# Nanobody mutations against ribosomal protein bS6

The target is small ribosomal subunit protein bS6 from unclassified Akkermansia.

Target sequence: MAIIAPYLPARCVPFARHISNYNKTMRNYEALIVFNMKGTETTVEELINSVAATMKEEGADITATENVGRREFAYESHHLAAGQYVTYTFTADPSAIKTIRERLRLNPQIHLQYYKLIG

Starting nanobody, numbered sequentially like the target: QVKLQQSGGGLVQPGGSLRLSCAASESDILILEGGWYRQAPGNQRELVATIDYHGTANYADSVKGRFTISRDNAKNTVYLQMNNLEPGDTAVYYCNLFVALPSMGLGDYWGQGTQVTVSS

Computed backbone of the complex, before any changes:
Amino acid sequence: MAIIAPYLPARCVPFARHISNYNKTMRNYEALIVFNMKGTETTVEELINSVAATMKEEGADITATENVGRREFAYESHHLAAGQYVTYTFTADPSAIKTIRERLRLNPQIHLQYYKLIG
Amino acid sequence: QVKLQQSGGGLVQPGGSLRLSCAASESDILILEGGWYRQAPGNQRELVATIDYHGTANYADSVKGRFTISRDNAKNTVYLQMNNLEPGDTAVYYCNLFVALPSMGLGDYWGQGTQVTVSS
Repeated sequence: MAIIAPYLPARCVPFARHISNYNKTMRNYEALIVFNMKGTETTVEELINSVAATMKEEGADITATENVGRREFAYESHHLAAGQYVTYTFTADPSAIKTIRERLRLNPQIHLQYYKLIG
Repeated sequence: QVKLQQSGGGLVQPGGSLRLSCAASESDILILEGGWYRQAPGNQRELVATIDYHGTANYADSVKGRFTISRDNAKNTVYLQMNNLEPGDTAVYYCNLFVALPSMGLGDYWGQGTQVTVSS
């Protein structure tokens, strides 16, 4: 029986896309990611690394990560809720930003993600 | 340096309304959390309302149903709409903005205060 692949969807041609995009479209970005640590056994380090892994899977080249610190939200009746602020400096194709944002939006421990183009 | 410009306030009769505004001087900051506090003579400063980055608001019990906090990210401004004002609402109102600066540094800034007086 002949196996026929009469057509490959665009998303099934990763090698050609990887080569043609990598050399021409990489831009410098910063991301501010704020983690909500309420009710989790996951450490900040594990969360930082998980986000980094997601970014790398989408083609980001992370050049710096800074754990900025922890700050309680100003709503005093819930003093147990605090945000962990982390910044990532990286290069990526601009199209990857949308995909990274969409993947990270599914993570309930991410309170906020903010991306800034540097150049 | 970010500066906060407060506006609104003044003298109003019981049952009246006022809208306070708090605008940041920098156009490219990100407001992570906004809040309104108040301090009456002889009292400690108390939290009135907060609004987070996503627009989720929280209120002190004494103002629930009468006050509404909101934000306009395009103007880097936070508002407090105060309805059905009572003499007990008389205080100096302060805004607080927790922001991310263009450098991604974090900053916590306070307005200079706005007097609200509710009396007949």

All structures and binding effects described here are computed predictions, not measurements.

## P102→Y

The backbone of binder P102, in CDR3, hydrogen-bonds to target K116. With tyrosine here, predicted binding is weaker and no reliable pose emerges. Proline's rigidity may hold the loop in shape for that bond.

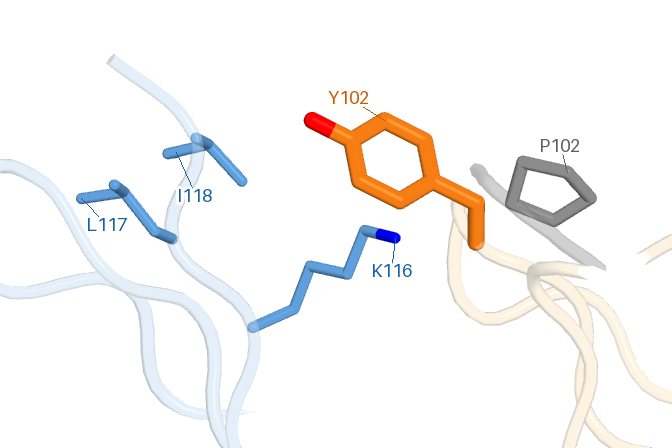
P102→Y near target K116, L117 and I118, with the old side chain gray, the new one orange and target residues blue. Throughout, dashed lines are the polar contacts of just the one model drawn; the description keeps to bonds found in a majority of the models.

## F98→Y + D108→Y

In CDR3, F98 lies against target R71 and Y85, while D108 forms a salt bridge with R71. The variant is inferior by the score, and its placement is uncertain. Losing the charge pair could be responsible, as could the added hydroxyl at 98.

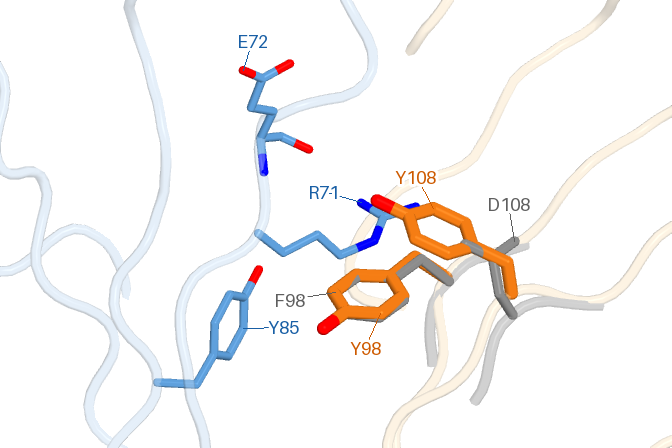
F98→Y + D108→Y, overlaid on the earlier pose, near target R71, E72 and Y85.

## F98→L

This time only the ring touching target R71 and Y85 is replaced. Predicted binding is reduced, with no dependable pose. Leucine is still hydrophobic, so the site probably favors phenylalanine's size and flat face.

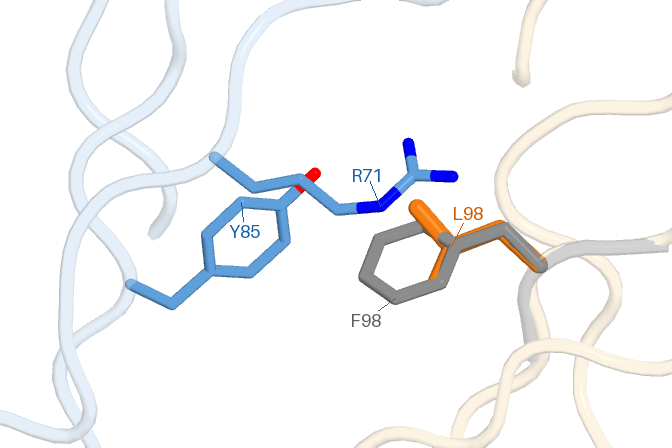
F98→L, overlaid on the earlier pose, beside target R71 and Y85.

## T50→I + H54→Y + N58→H + A100→L

In CDR2, T50 grazes target A74 and Y75, H54 hydrogen-bonds to the backbone of target H111, and N58 rests on Y75. A100, in CDR3, just reaches target L32. Predicted binding is much stronger, and this becomes the best design so far.

Y54 now lies on target L112 and hydrogen-bonds to the Q113 backbone. L100 meets target L32 and Y114, contacts that binder M104 gives up. H58 stays on Y75, I50 finds no steady partner, and binder L32 gains target Y85. Fuller coverage of hydrophobic strand residues may explain the gain, though no single mutation can be credited.

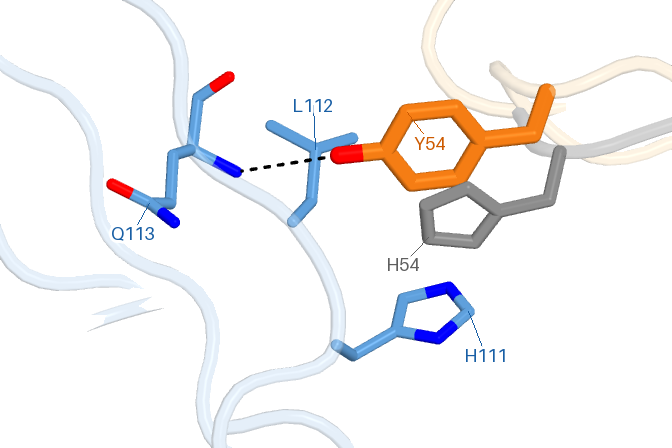
H54→Y beside target H111, L112 and Q113.

## I50→T + D52→N

Binder I50 has no steady contact, and its CDR2 neighbor D52 only brushes target H111. Predicted binding is essentially unchanged, so neither mutation is kept. T50 touches target A74, framework L47 picks up Y75, and N52 remains marginal. These small adjustments appear to bring no net benefit.

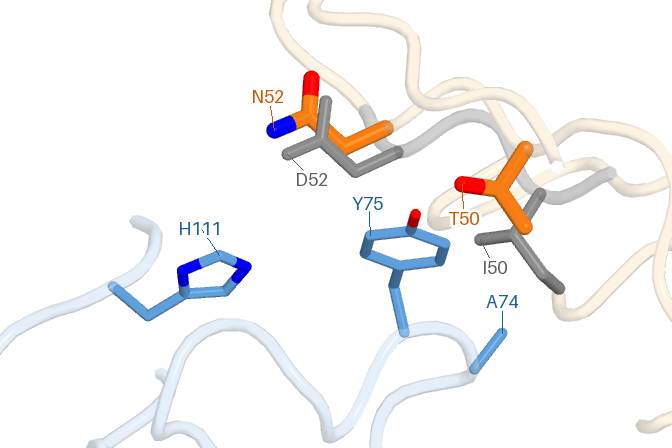
I50→T + D52→N near target A74, Y75 and H111.

## E33→D + D52→T

E33, in CDR1, forms a salt bridge with target R71, while D52 makes little contact. The variant is superior by the score, and both mutations carry forward.

The shorter D33 loses the bridge and only grazes target Y75 and Y85. However, T52 settles against Y75, I50 reaches target A74, and M104 meets target A31. Closer packing on the target's A74–Y75 loop may outweigh the lost charge pair.

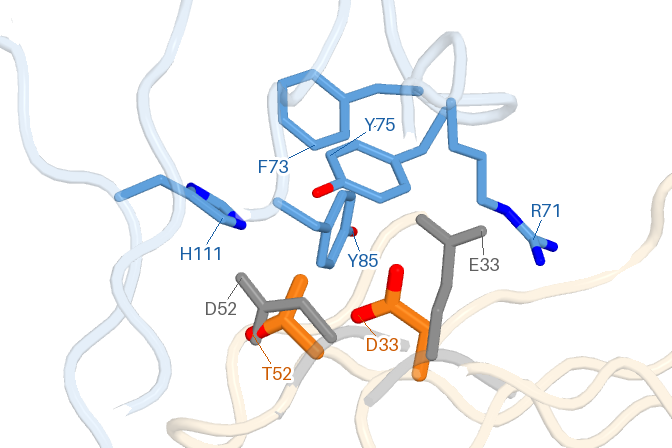
E33→D + D52→T among target R71, F73, Y75, Y85 and H111.

## L30→M + T52→S + L100→F + L106→P

Binder L30, in CDR1, touches target Y114, and T52 touches Y75. In CDR3, L100 covers target L32 and Y114, and L106 covers V68 and Y85. Predicted binding is far weaker, and the model cannot place the nanobody confidently. Four packing residues change at once and proline restricts the backbone, leaving several possible causes.

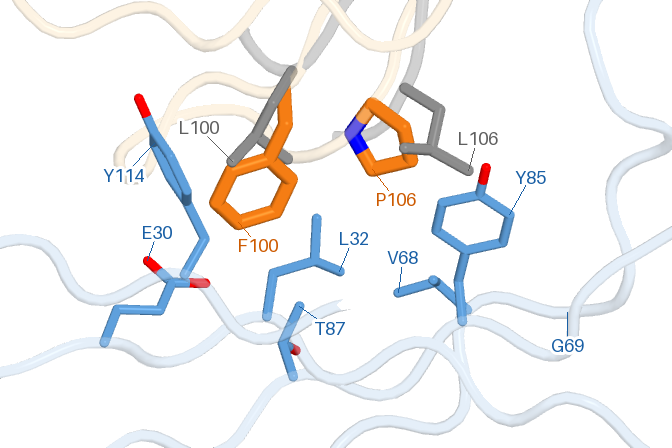
L100→F + L106→P near target L32, V68, Y85 and Y114.

## Y53→R + L106→F

Y53, in CDR2, rests on target L112, and L106 on target V68 and Y85. This pair is markedly inferior by the score and yields no trustworthy pose. A charge beside L112 or a bulkier group against V68 could each disturb the fit.

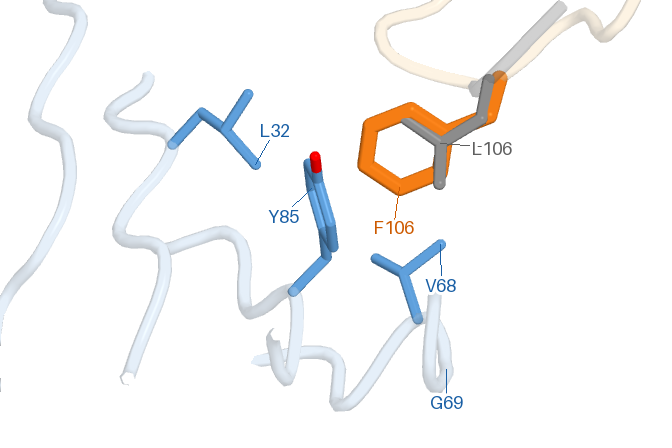
L106→F near target L32, V68, G69 and Y85.

## G105→R

G105, in CDR3, has no side chain and no steady target contact. With arginine, predicted binding is improved, giving a new best design so far.

R105 forms a salt bridge with target E66. Binder D33 also pairs with target R71, while M104 loses target A31. The long, positive side chain likely helps by reaching an acid that was previously unused.

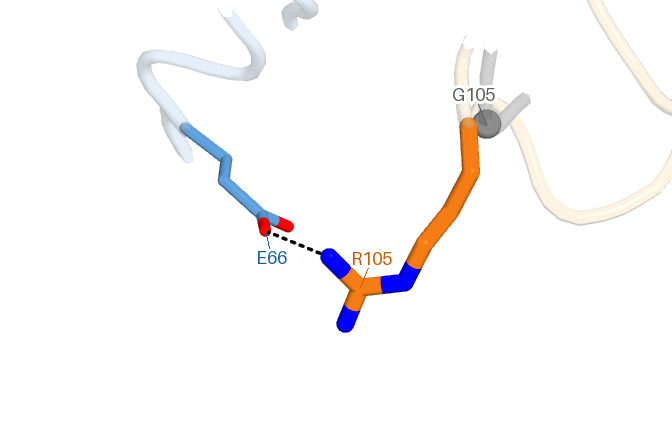
G105→R beside target E66.

## Y53→R

The tyrosine on target L112 is now replaced alone. Predicted binding is sharply reduced. R53 still touches L112, but binder I50 loses target Y75. A flexible, charged side chain is probably a poor substitute for a ring on this hydrophobic spot, even though the contact survives.

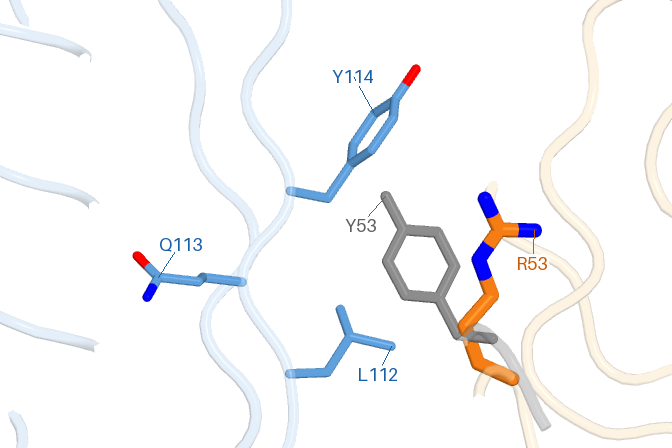
Y53→R near target L112, Q113 and Y114.

## Y54→F + F98→R

Y54 covers target L112 and bonds to the Q113 backbone, while F98 sits against target R71 and Y85. The variant is far inferior by the score, without a reliable pose. Phenylalanine lacks tyrosine's hydrogen-bonding hydroxyl, and R98 would put a positive charge beside R71. Either could contribute.

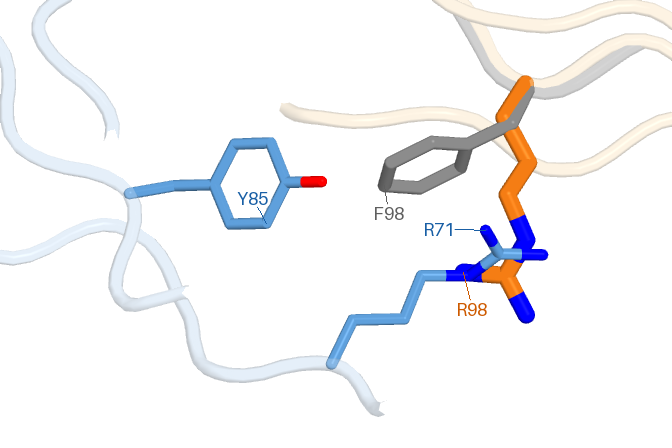
F98→R, overlaid on the earlier pose, beside target R71 and Y85.

## H58→M + F98→W + L106→V + D108→E

Binder H58 touches target Y75, F98 touches R71 and Y85, L106 touches V68 and Y85, and D108 pairs with R71. Predicted binding is much weaker.

W98 keeps only R71, V106 keeps only Y85, and E108 has no steady partner. M58 shifts to target L80 and T52 trades Y75 for H111, while D33 bonds to target H111 and L47 meets Y75. These new contacts apparently cannot offset the looser CDR3 fit.

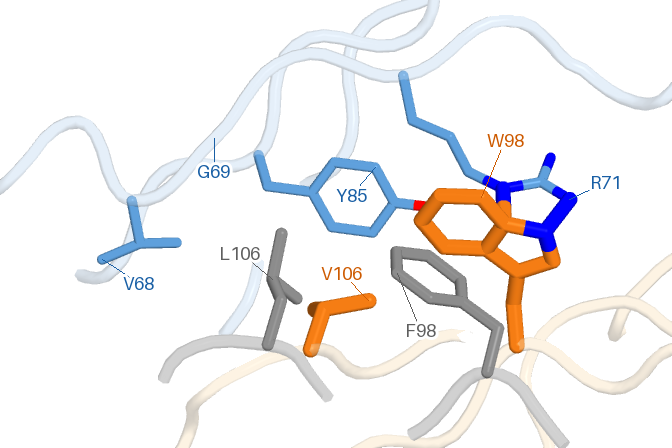
L106→V + F98→W near target V68, G69, R71 and Y85.

## L30→V + L100→G + P102→F + D108→E

Binder L30 and L100 share target Y114, and L100 also covers target L32. P102 bonds through its backbone to target K116, and D108 pairs with R71. Predicted binding is greatly reduced and the pose is uncertain. Shrinking both leucines may uncover the hydrophobic patch, though the other mutations could matter too.

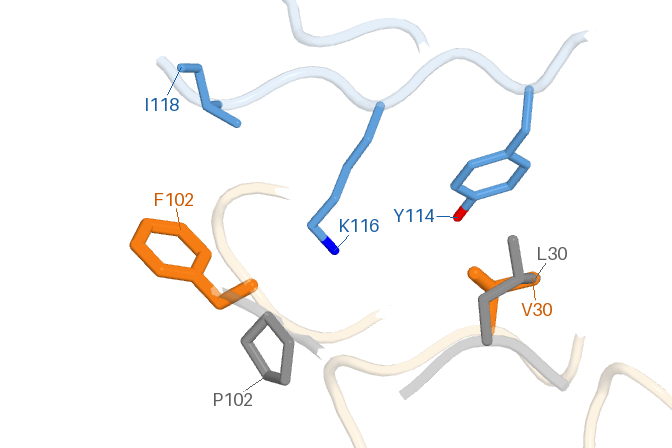
P102→F + L30→V near target Y114, K116 and I118.

## L32→E + F98→V

Binder L32, in CDR1, contacts target L32 and Y85, and F98 contacts target R71 and Y85. The result is substantially inferior by the score, with no convincing placement. Glutamate would bring a charge into a nonpolar contact, and valine probably leaves the ring's space underfilled.

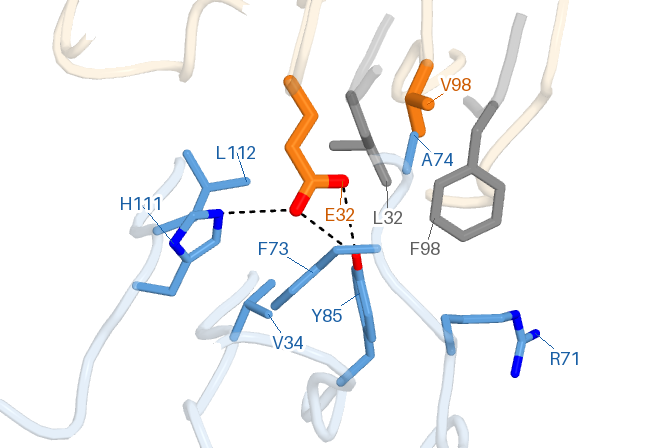
L32→E + F98→V near target V34, R71, Y85 and L112.

## D33→T + D108→Y

Both binder aspartates form salt bridges with target R71. Without them, predicted binding is far weaker and no dependable pose is found. Neither replacement is charged, so R71 plausibly lacks an acidic partner.

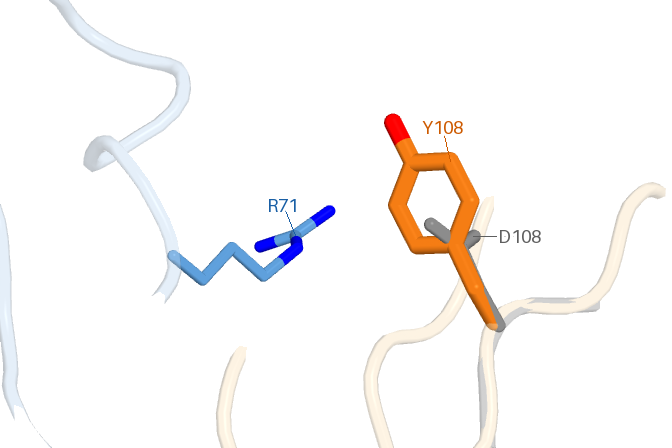
D108→Y, overlaid on the earlier pose, beside target R71.

## L32→V + Y54→L + H58→Y + F98→W

Binder L32 meets target L32 and Y85, Y54 meets L112 and the Q113 backbone, H58 meets Y75, and F98 meets R71 and Y85. Predicted binding is severely reduced, leaving the pose unresolved. Resizing four contact residues may spoil the fit, but their effects cannot be separated.

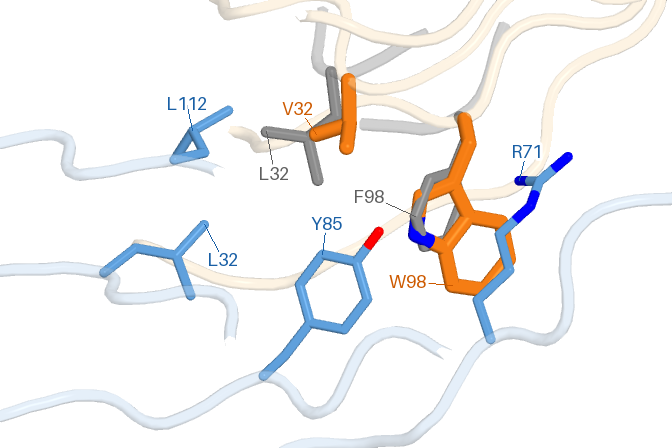
F98→W + L32→V near target L32, R71, Y85 and L112.

## What the predictions favor

The best design overall carries E33→D + T50→I + D52→T + H54→Y + N58→H + A100→L + G105→R. Its interface is confidently modelled, and its predicted binding is much stronger than that of the starting nanobody.

Final sequence: QVKLQQSGGGLVQPGGSLRLSCAASESDILILDGGWYRQAPGNQRELVAIITYYGTAHYADSVKGRFTISRDNAKNTVYLQMNNLEPGDTAVYYCNLFVLLPSMRLGDYWGQGTQVTVSS

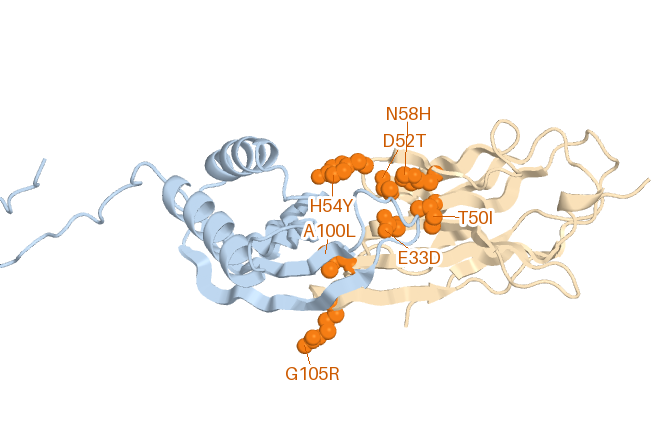
The final complex, with the target pale blue, the binder pale orange and mutated side chains as orange spheres.

The predictions favor hydrophobic coverage of the target's strands. Binder leucines at 30, 32, 100 and 106 cover target L32, V68, Y85 and Y114, with phenylalanine at 98 against R71 and Y85. Tyrosines at 53 and 54 cover target L112, while binder I50, T52 and H58 surround Y75.

Polar partners complete the interface: aspartates at 33 and 108 for target R71, arginine at 105 for E66, and hydrogen bonds from Y54 to the Q113 backbone and from the P102 backbone to K116.

The clearest things to avoid, each tested alone, are leucine at 98, tyrosine at 102 and arginine at 53. The predictions also disfavor resizing the contact leucines, adding charge to the hydrophobic patch and removing the acids around target R71, although that evidence comes from combined mutations.